Student: The target is a pyridoxamine 5'-phosphate oxidase family protein from Microbispora, possibly just one domain of it.

Target sequence: MLRALEPRECLCLVASGGVGRVAFTGPTGPVVLPVNYTIHRGNVVFRTRLGGSIGEGALESATTMIGFEVDHIDEARREGWSVLIQGPACPVAPDELPVPGLEPWSGGDRGLYIRIVPRHITGRRIHGF

Starting minibinder: SVEETIEEIREELGDDYTLEVFKLLDENDREYYTVLVFKGKDNRPKEAYEISDGRIVEVEDFR

The two are predicted to dock like this:
């Protein structure tokens, strides 16, 4: 059984940060990849490699809407939720770095921080079948 | 204005609270705001405000 979540409920569920998935159109079709994210100044912020497919796909157009999904599934209780946030993406400005909660990874010190400005938020709660 | 309304919320809460302000669009592409209120380092919001046309239209307590 699925129940629609209000946008406010969705924001509360994602507010703690963690692992999410970004979705965008790539050269061979839709791409969905996991990222570590946080909420910062009302935006979803994640870090990716410079020159990687996420950076290129997410930033190719200022008018391009990308998707960002977070979920949690409790298999033992057959319960869960999912949230989709859609909006444009752009680089985090240098004067806003560092973003709390997103540490640069070791070995590669040239990361790209991308923010997603939420425009549409939808979500669902799942109860056991 | 929405900025004045957010500032009034901030002033009533005091210094040990922080806000995350989201500017969103509804089904009709009209702007509204959701403001989440956090205390200290707790990453679970304590309250939420919804602001439309510069005015608070809903308050929810999450305890």
């Amino acid at each position: 059984m699925l129940r629609a979540l209000e946008p406010r409920e969705c924001l509360c569920l994602v507010a703690s940060g963690g692992v999410g998935r970004v979705a965008f159109t790539g050269p061979t079709g839709p791409v969905v990849l996991p990222v570590n994210y946080t909420i910062h100044r009302g935006n979803v912020v994640f870090r990716t490699r410079l020159g990687g497919s996420i950076g290129e796909g997410a930033l190719e157009s200022a008018t391009t809407m990308i998707g960002f999904e977070v979920d949690h599934i409790d298999e033992a209780r057959r319960e869960g939720w999912s949230v989709l946030i859609q909006g444009p993406a752009c680089p985090v400005a240098p004067d806003e770095l560092p973003v709390p909660g997103l540490e640069p990874w070791s070995g590669g010190d040239r990361g790209l921080y991308i923010r997603i400005v939420p425009r549409h938020i939808t979500g669902r709660r799942i109860h056991g079948f | 204005s929405v900025e004045e309304t957010i500032e009034e919320i901030r002033e009533e809460l005091g210094d040990d609270y922080t806000l995350e302000v989201f500017k969103l669009l509804d089904e009709n592409d009209r702007e509204y705001y959701t403001v989440l209120v956090f205390k200290g380092k707790d990453n679970r919001p304590k309250e939420a405000y919804e602001i439309s046309d510069g005015r608070i239209v809903e308050v929810e307590d999450f305890r």

All structures and outcomes here are computer predictions, with nothing measured in a lab.

Round 1 makes Lys23Asn/Asn43Leu/Glu50Trp in the binder. What do the old residues touch?

Tutor: Lys23 grazes the target's Pro118 and Arg119, Asn43 rests on its Ser16, and Glu50 forms a salt bridge with its Arg8. The edits are predicted to impair binding, so the start remains the running best. No reliable bound arrangement emerges. Losing the charge opposite Arg8 may matter, but the edits cannot be separated.

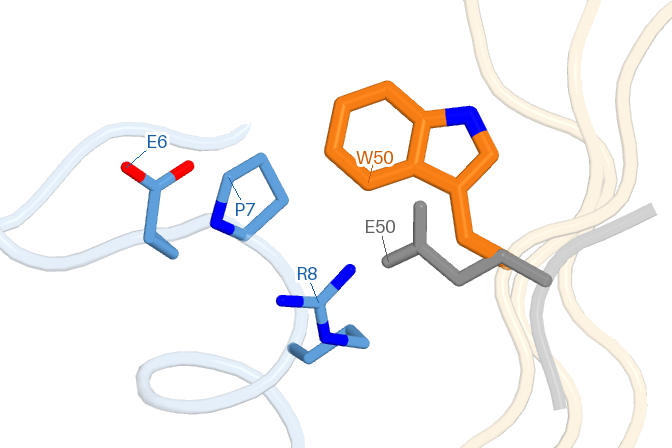
Glu50Trp near the target's Glu6, Pro7 and Arg8, with the old side chain gray, the new one orange and target residues blue. Each close-up shows one of several predicted models, with close polar atoms joined by dashes; some don't hold up in repeat predictions, and the text doesn't count them.

Student: Round 2 is Glu20Gln/Thr34Val/Glu50Asp. Besides the salt bridge, what is involved?

Tutor: Glu20 hydrogen-bonds to the target backbone at Arg41 and Gly42, and Thr34 lies against the target's Leu11. This set is predicted to improve binding and becomes the running best. Gln20 keeps the hydrogen bonds, Asp50 keeps the bridge, and Val34 reaches both Leu11 and Arg8, although the binder's Glu58 loses its own bridge to Arg8. Nonpolar valine plausibly suits leucine better, but no edit can take sole credit.

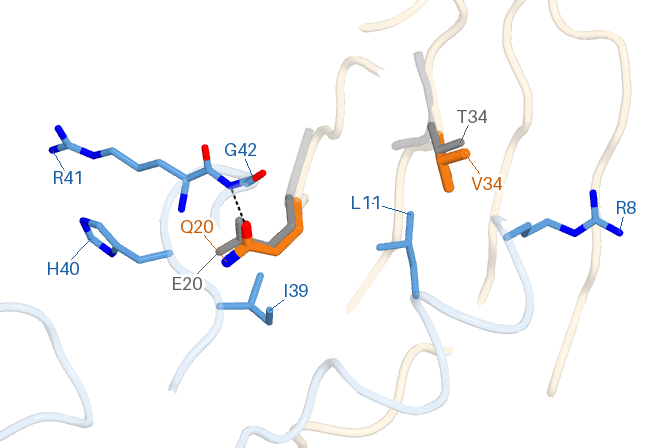
Glu20Gln and Thr34Val with the target's Arg8, Leu11, Ile39, Arg41 and Gly42.

Student: What about Leu24Met in round 3?

Tutor: Leu24, on the binder's first strand, nestles against the target's Pro118 and Ile121. Methionine is predicted to impair binding and is dropped. It keeps Ile121 but trades Pro118 for Leu11, while the binder's Leu25 loses its packing and backbone hydrogen bond with the target's Arg119. Branched leucine may hold this strand in place better than flexible methionine.

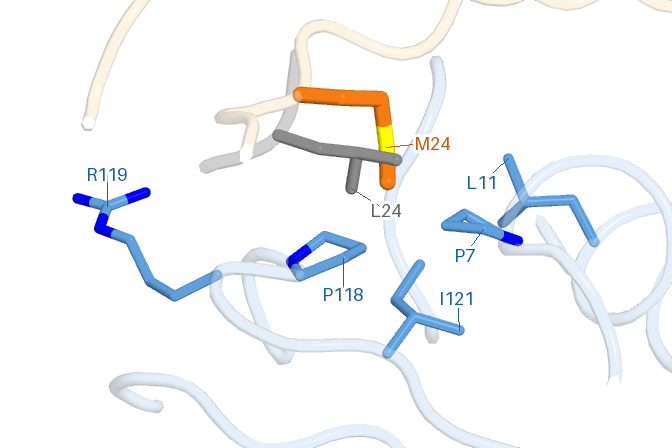
Leu24Met among the target's Pro7, Leu11, Pro118, Arg119 and Ile121.

Student: Round 4 tries Glu58His, on the fourth strand, where the glutamate now only brushes the target's Arg8.

Tutor: Histidine is predicted to improve binding, giving a new running best. It both hydrogen-bonds to Arg8 and packs against it. A ring that can do both probably offers more than a poorly engaged negative charge.

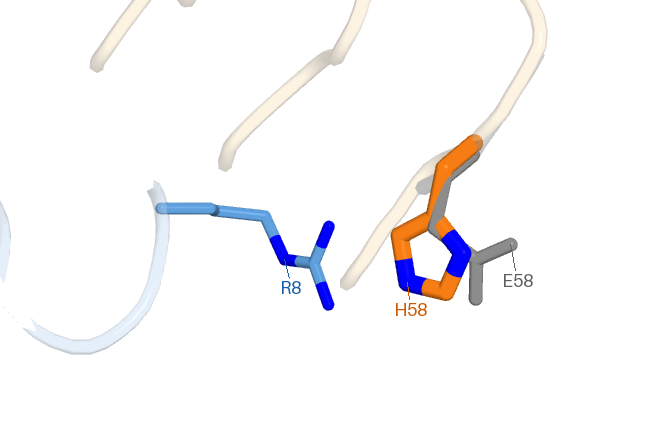
Glu58His beside the target's Arg8.

Student: And Glu11Ser in round 5?

Tutor: The binder's Glu11 sits in its helix, with no lasting target contact. Predicted binding is essentially unchanged, and the edit is not kept. Serine stays clear of the target too.

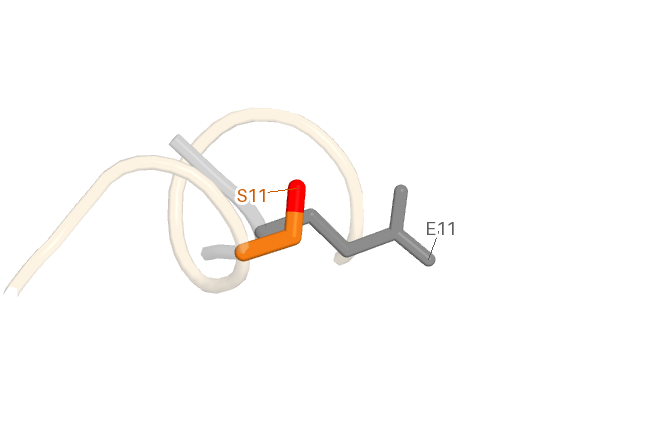
Glu11Ser, with no target residue close enough to draw.

Student: Round 6 makes Ala48Val on the third strand, where alanine leans on the target's Arg8.

Tutor: Binding is predicted to stay about level, so Ala48 remains. Valine additionally reaches the target's Cys12, but the binder's Leu36 loses contact with that cysteine, perhaps cancelling the gain.

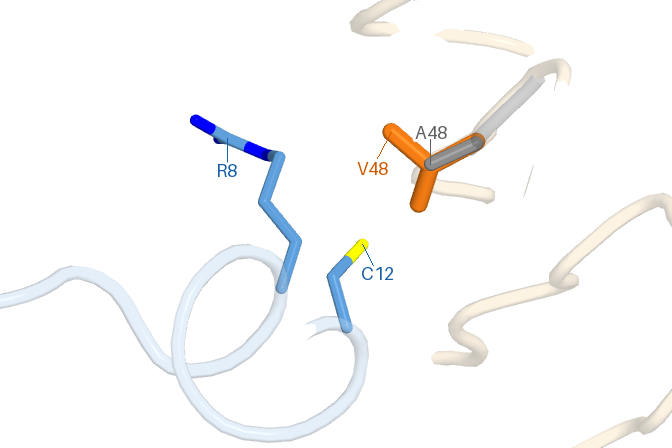
Ala48Val with the target's Arg8 and Cys12.

Student: Round 7 combines Gln20Val/Leu25Tyr/Val34Ala. Gln20 bonds to the target backbone, Leu25 pairs with Arg119, and Val34 covers Arg8 and Leu11.

Tutor: The combination is predicted to impair binding severely and is discarded. Val20 meets the target's Ala15 and Ile39, but its side chain cannot hydrogen-bond. Tyr25 touches Val117 and Arg119 without the backbone bond, and Ala34 hardly reaches its partners. The binder's Val21 gains a backbone bond to Gly42, while Leu24 leaves Ile121. The first strand seems to shift, though the responsible edit is unclear.

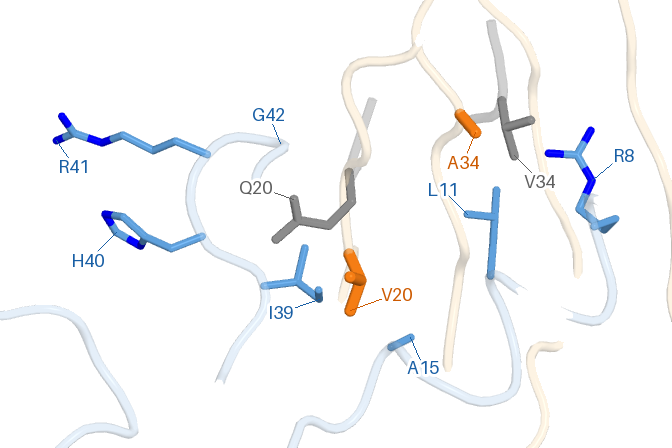
Gln20Val and Val34Ala with the target's Arg8, Leu11, Ala15, Ile39, Arg41 and Gly42.

Student: In round 8, Lys23Arg replaces the lysine that skims the target's Pro118 and Arg119.

Tutor: That is predicted to make little difference, and lysine stays. Arg23 puts its positive charge near the positive Arg119, apparently without much cost.

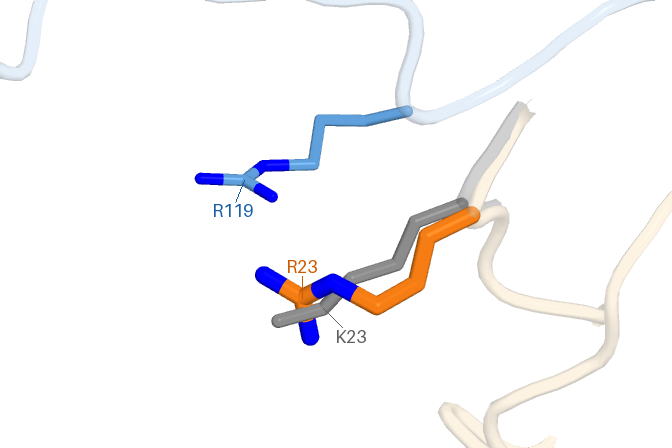
Lys23Arg near the target's Arg119.

Student: What does Ala48Val/Val59Ala/Phe62Leu do in round 9?

Tutor: Ala48 touches the target's Arg8, Val59 has no stable contact, and Phe62 rests on the target's Cys12. Together the edits are predicted to improve binding, and all enter the running best. Val48 adds Cys12, Leu62 scarcely touches it, and Ala59 stays uninvolved. The binder also loses Leu36's contact with Cys12, Asp50's packing on Arg8 and Glu60's salt bridge to Arg8. These contacts do not explain the gain, and Ala48Val alone was neutral.

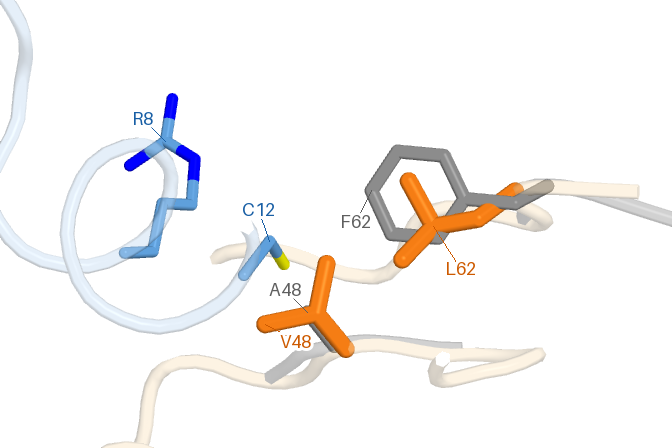
Ala48Val and Phe62Leu with the target's Arg8 and Cys12.

Student: Round 10 is Tyr32Met, at a second-strand tyrosine that just reaches the target's Pro7.

Tutor: No real change in binding is predicted, so tyrosine stays. Met32 has no steady partner, and neighboring contacts reshuffle, with the binder's Leu24 moving from Pro118 to Pro7. The tyrosine's light touch seems dispensable.

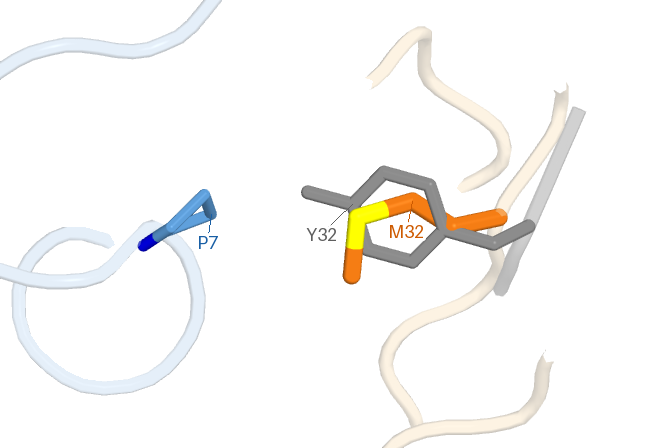
Tyr32Met near the target's Pro7.

Student: Round 11 brings Glu11Ser/Lys23Arg/Asn28Gln. Of these, only Lys23 meets the target, faintly, at Pro118.

Tutor: Predicted binding holds steady, and the running best stands. Arg23 again approaches Arg119, while Ser11 and the loop residue Gln28 remain off the interface.

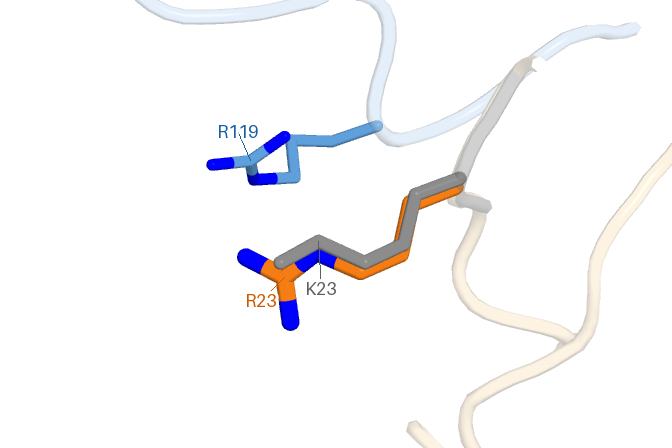
Lys23Arg alongside the target's Arg119.

Student: How does Thr18Ser fare in round 12?

Tutor: Thr18 is on the first strand but has no persistent target contact. The edit is predicted to be neutral and is set aside. Serine finds no partner either, so the missing methyl probably matters little.

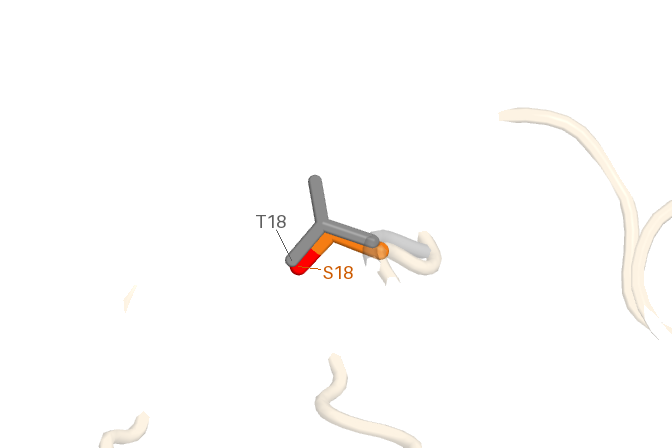
Thr18Ser, with no target residue within drawing range.

Student: Round 13 tries Lys23Arg/Arg30Glu/Tyr32Met. Lys23 and Tyr32 graze the target's Pro118 and Pro7, respectively, and Arg30 has no regular partner.

Tutor: Binding is expected to be much the same, and none is kept. Arg23 nears Arg119, Met32 brushes Pro7, and Glu30 stays unengaged, which may be why the charge reversal is tolerated.

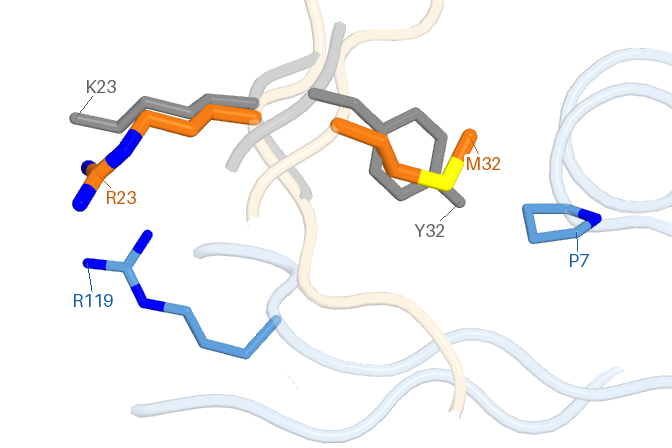
Lys23Arg and Tyr32Met with the target's Pro7 and Arg119.

Student: Round 14 makes Ser52Arg, at a third-strand serine lacking steady target contact.

Tutor: The prediction is for similar binding, so serine remains. Even the long arginine gains no hold on the target.

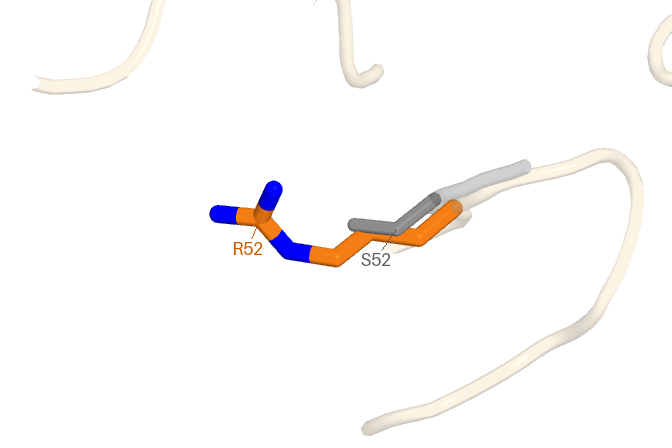
Ser52Arg, with no target residue near enough to show.

Student: And Val2Ala/Glu12Arg/Asn28Gln in round 15?

Tutor: These helix and loop residues of the binder make no sustained target contact. The edits are predicted to leave binding about where it is and are not adopted. The replacements stay off the interface, and the binder's Leu36 regains the target's Cys12 without evident benefit.

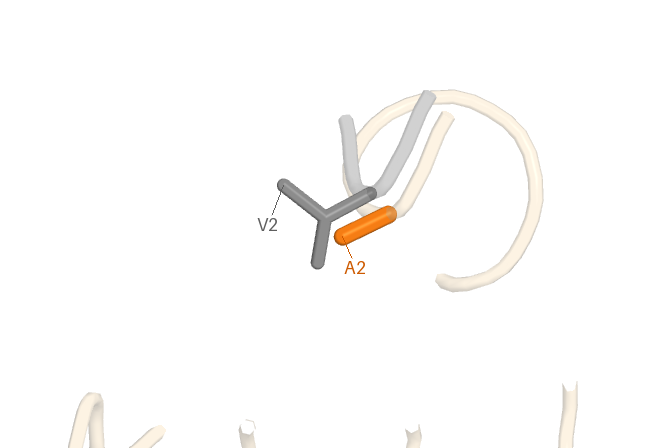
Val2Ala, with no target residue close enough to appear.

Student: Round 16 is Thr18Ser/Lys23Arg/Glu47Leu, where the only existing contact is Lys23's glancing one with the target's Pro118.

Tutor: Predicted binding hardly moves, leaving the running best in place. Arg23 sits near Arg119, and the binder's Phe22 picks up Pro118. Ser18 and Leu47 find no partner, so the added nonpolar surface presumably goes unused.

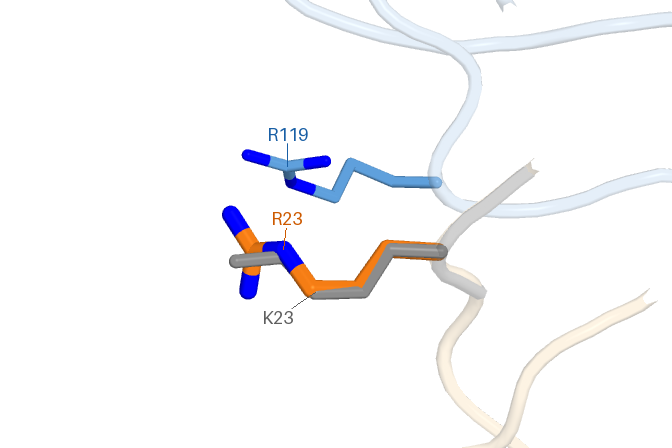
Lys23Arg close to the target's Arg119.

Student: Round 17 makes Phe22Tyr/Val48Ala/Glu60Gly. What do those residues contact?

Tutor: Phe22 sits against the target's Leu11, Ile39 and Gly42, Val48 spans Arg8 and Cys12, and Glu60 now only skirts Arg8. These edits are predicted to impair binding sharply and are rejected. Tyr22 exchanges Ile39 for Pro118, Ala48 loses Cys12, and Gly60 makes no steady contact. The binder's Gln20 also loses its hydrogen bonds to Arg41 and Gly42. Tyrosine's hydroxyl may fit this largely nonpolar patch poorly, but the other edits could contribute.

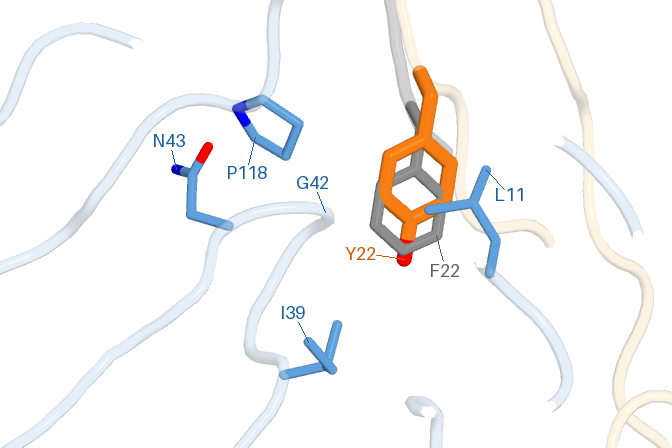
Phe22Tyr among the target's Leu11, Ile39, Gly42, Asn43 and Pro118.

Student: Which design is best overall?

Tutor: The round 9 design, carrying Glu20Gln/Thr34Val/Ala48Val/Glu50Asp/Glu58His/Val59Ala/Phe62Leu. It is predicted to bind far better than the start, with a confidently modelled interface.

Final sequence: SVEETIEEIREELGDDYTLQVFKLLDENDREYYVVLVFKGKDNRPKEVYDISDGRIVHAEDLR

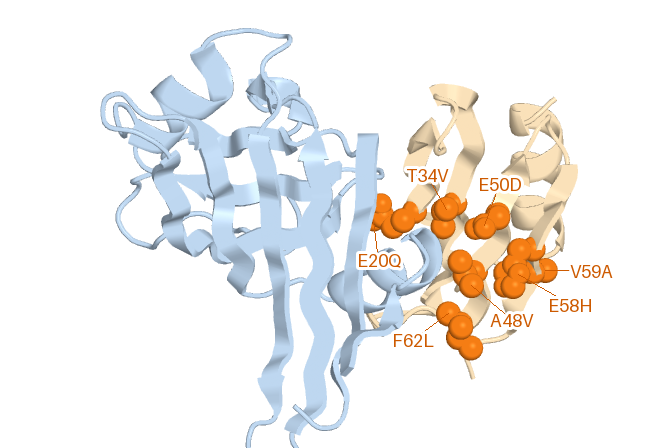
The final complex, with the target pale blue, the binder pale orange and side chains that differ from the start as orange spheres.

Student: So what does this target want from a binder?

Tutor: The predictions favor a well-seated first strand: Gln20 hydrogen-bonding to the target backbone at Arg41 and Gly42, Phe22 on Leu11 and Ile39, Leu24 on Pro118 and Ile121, and Leu25 pairing its backbone with Arg119. Along the target's helix, they favor nonpolar Val34 and Val48, supported by the never-edited Leu36, Phe38 and Pro45. The target's Arg8 appears best served by an acid at binder position 50 and histidine at 58. Only the choices at 24 and 58 are backed by single edits.

They disfavor methionine at 24 and, less certainly, tyrosine at 22 or 25, valine at 20, alanine at 34 and tryptophan at 50. Both large predicted losses involve losing Gln20's hydrogen bonds, while edits confined to positions off the interface offer little.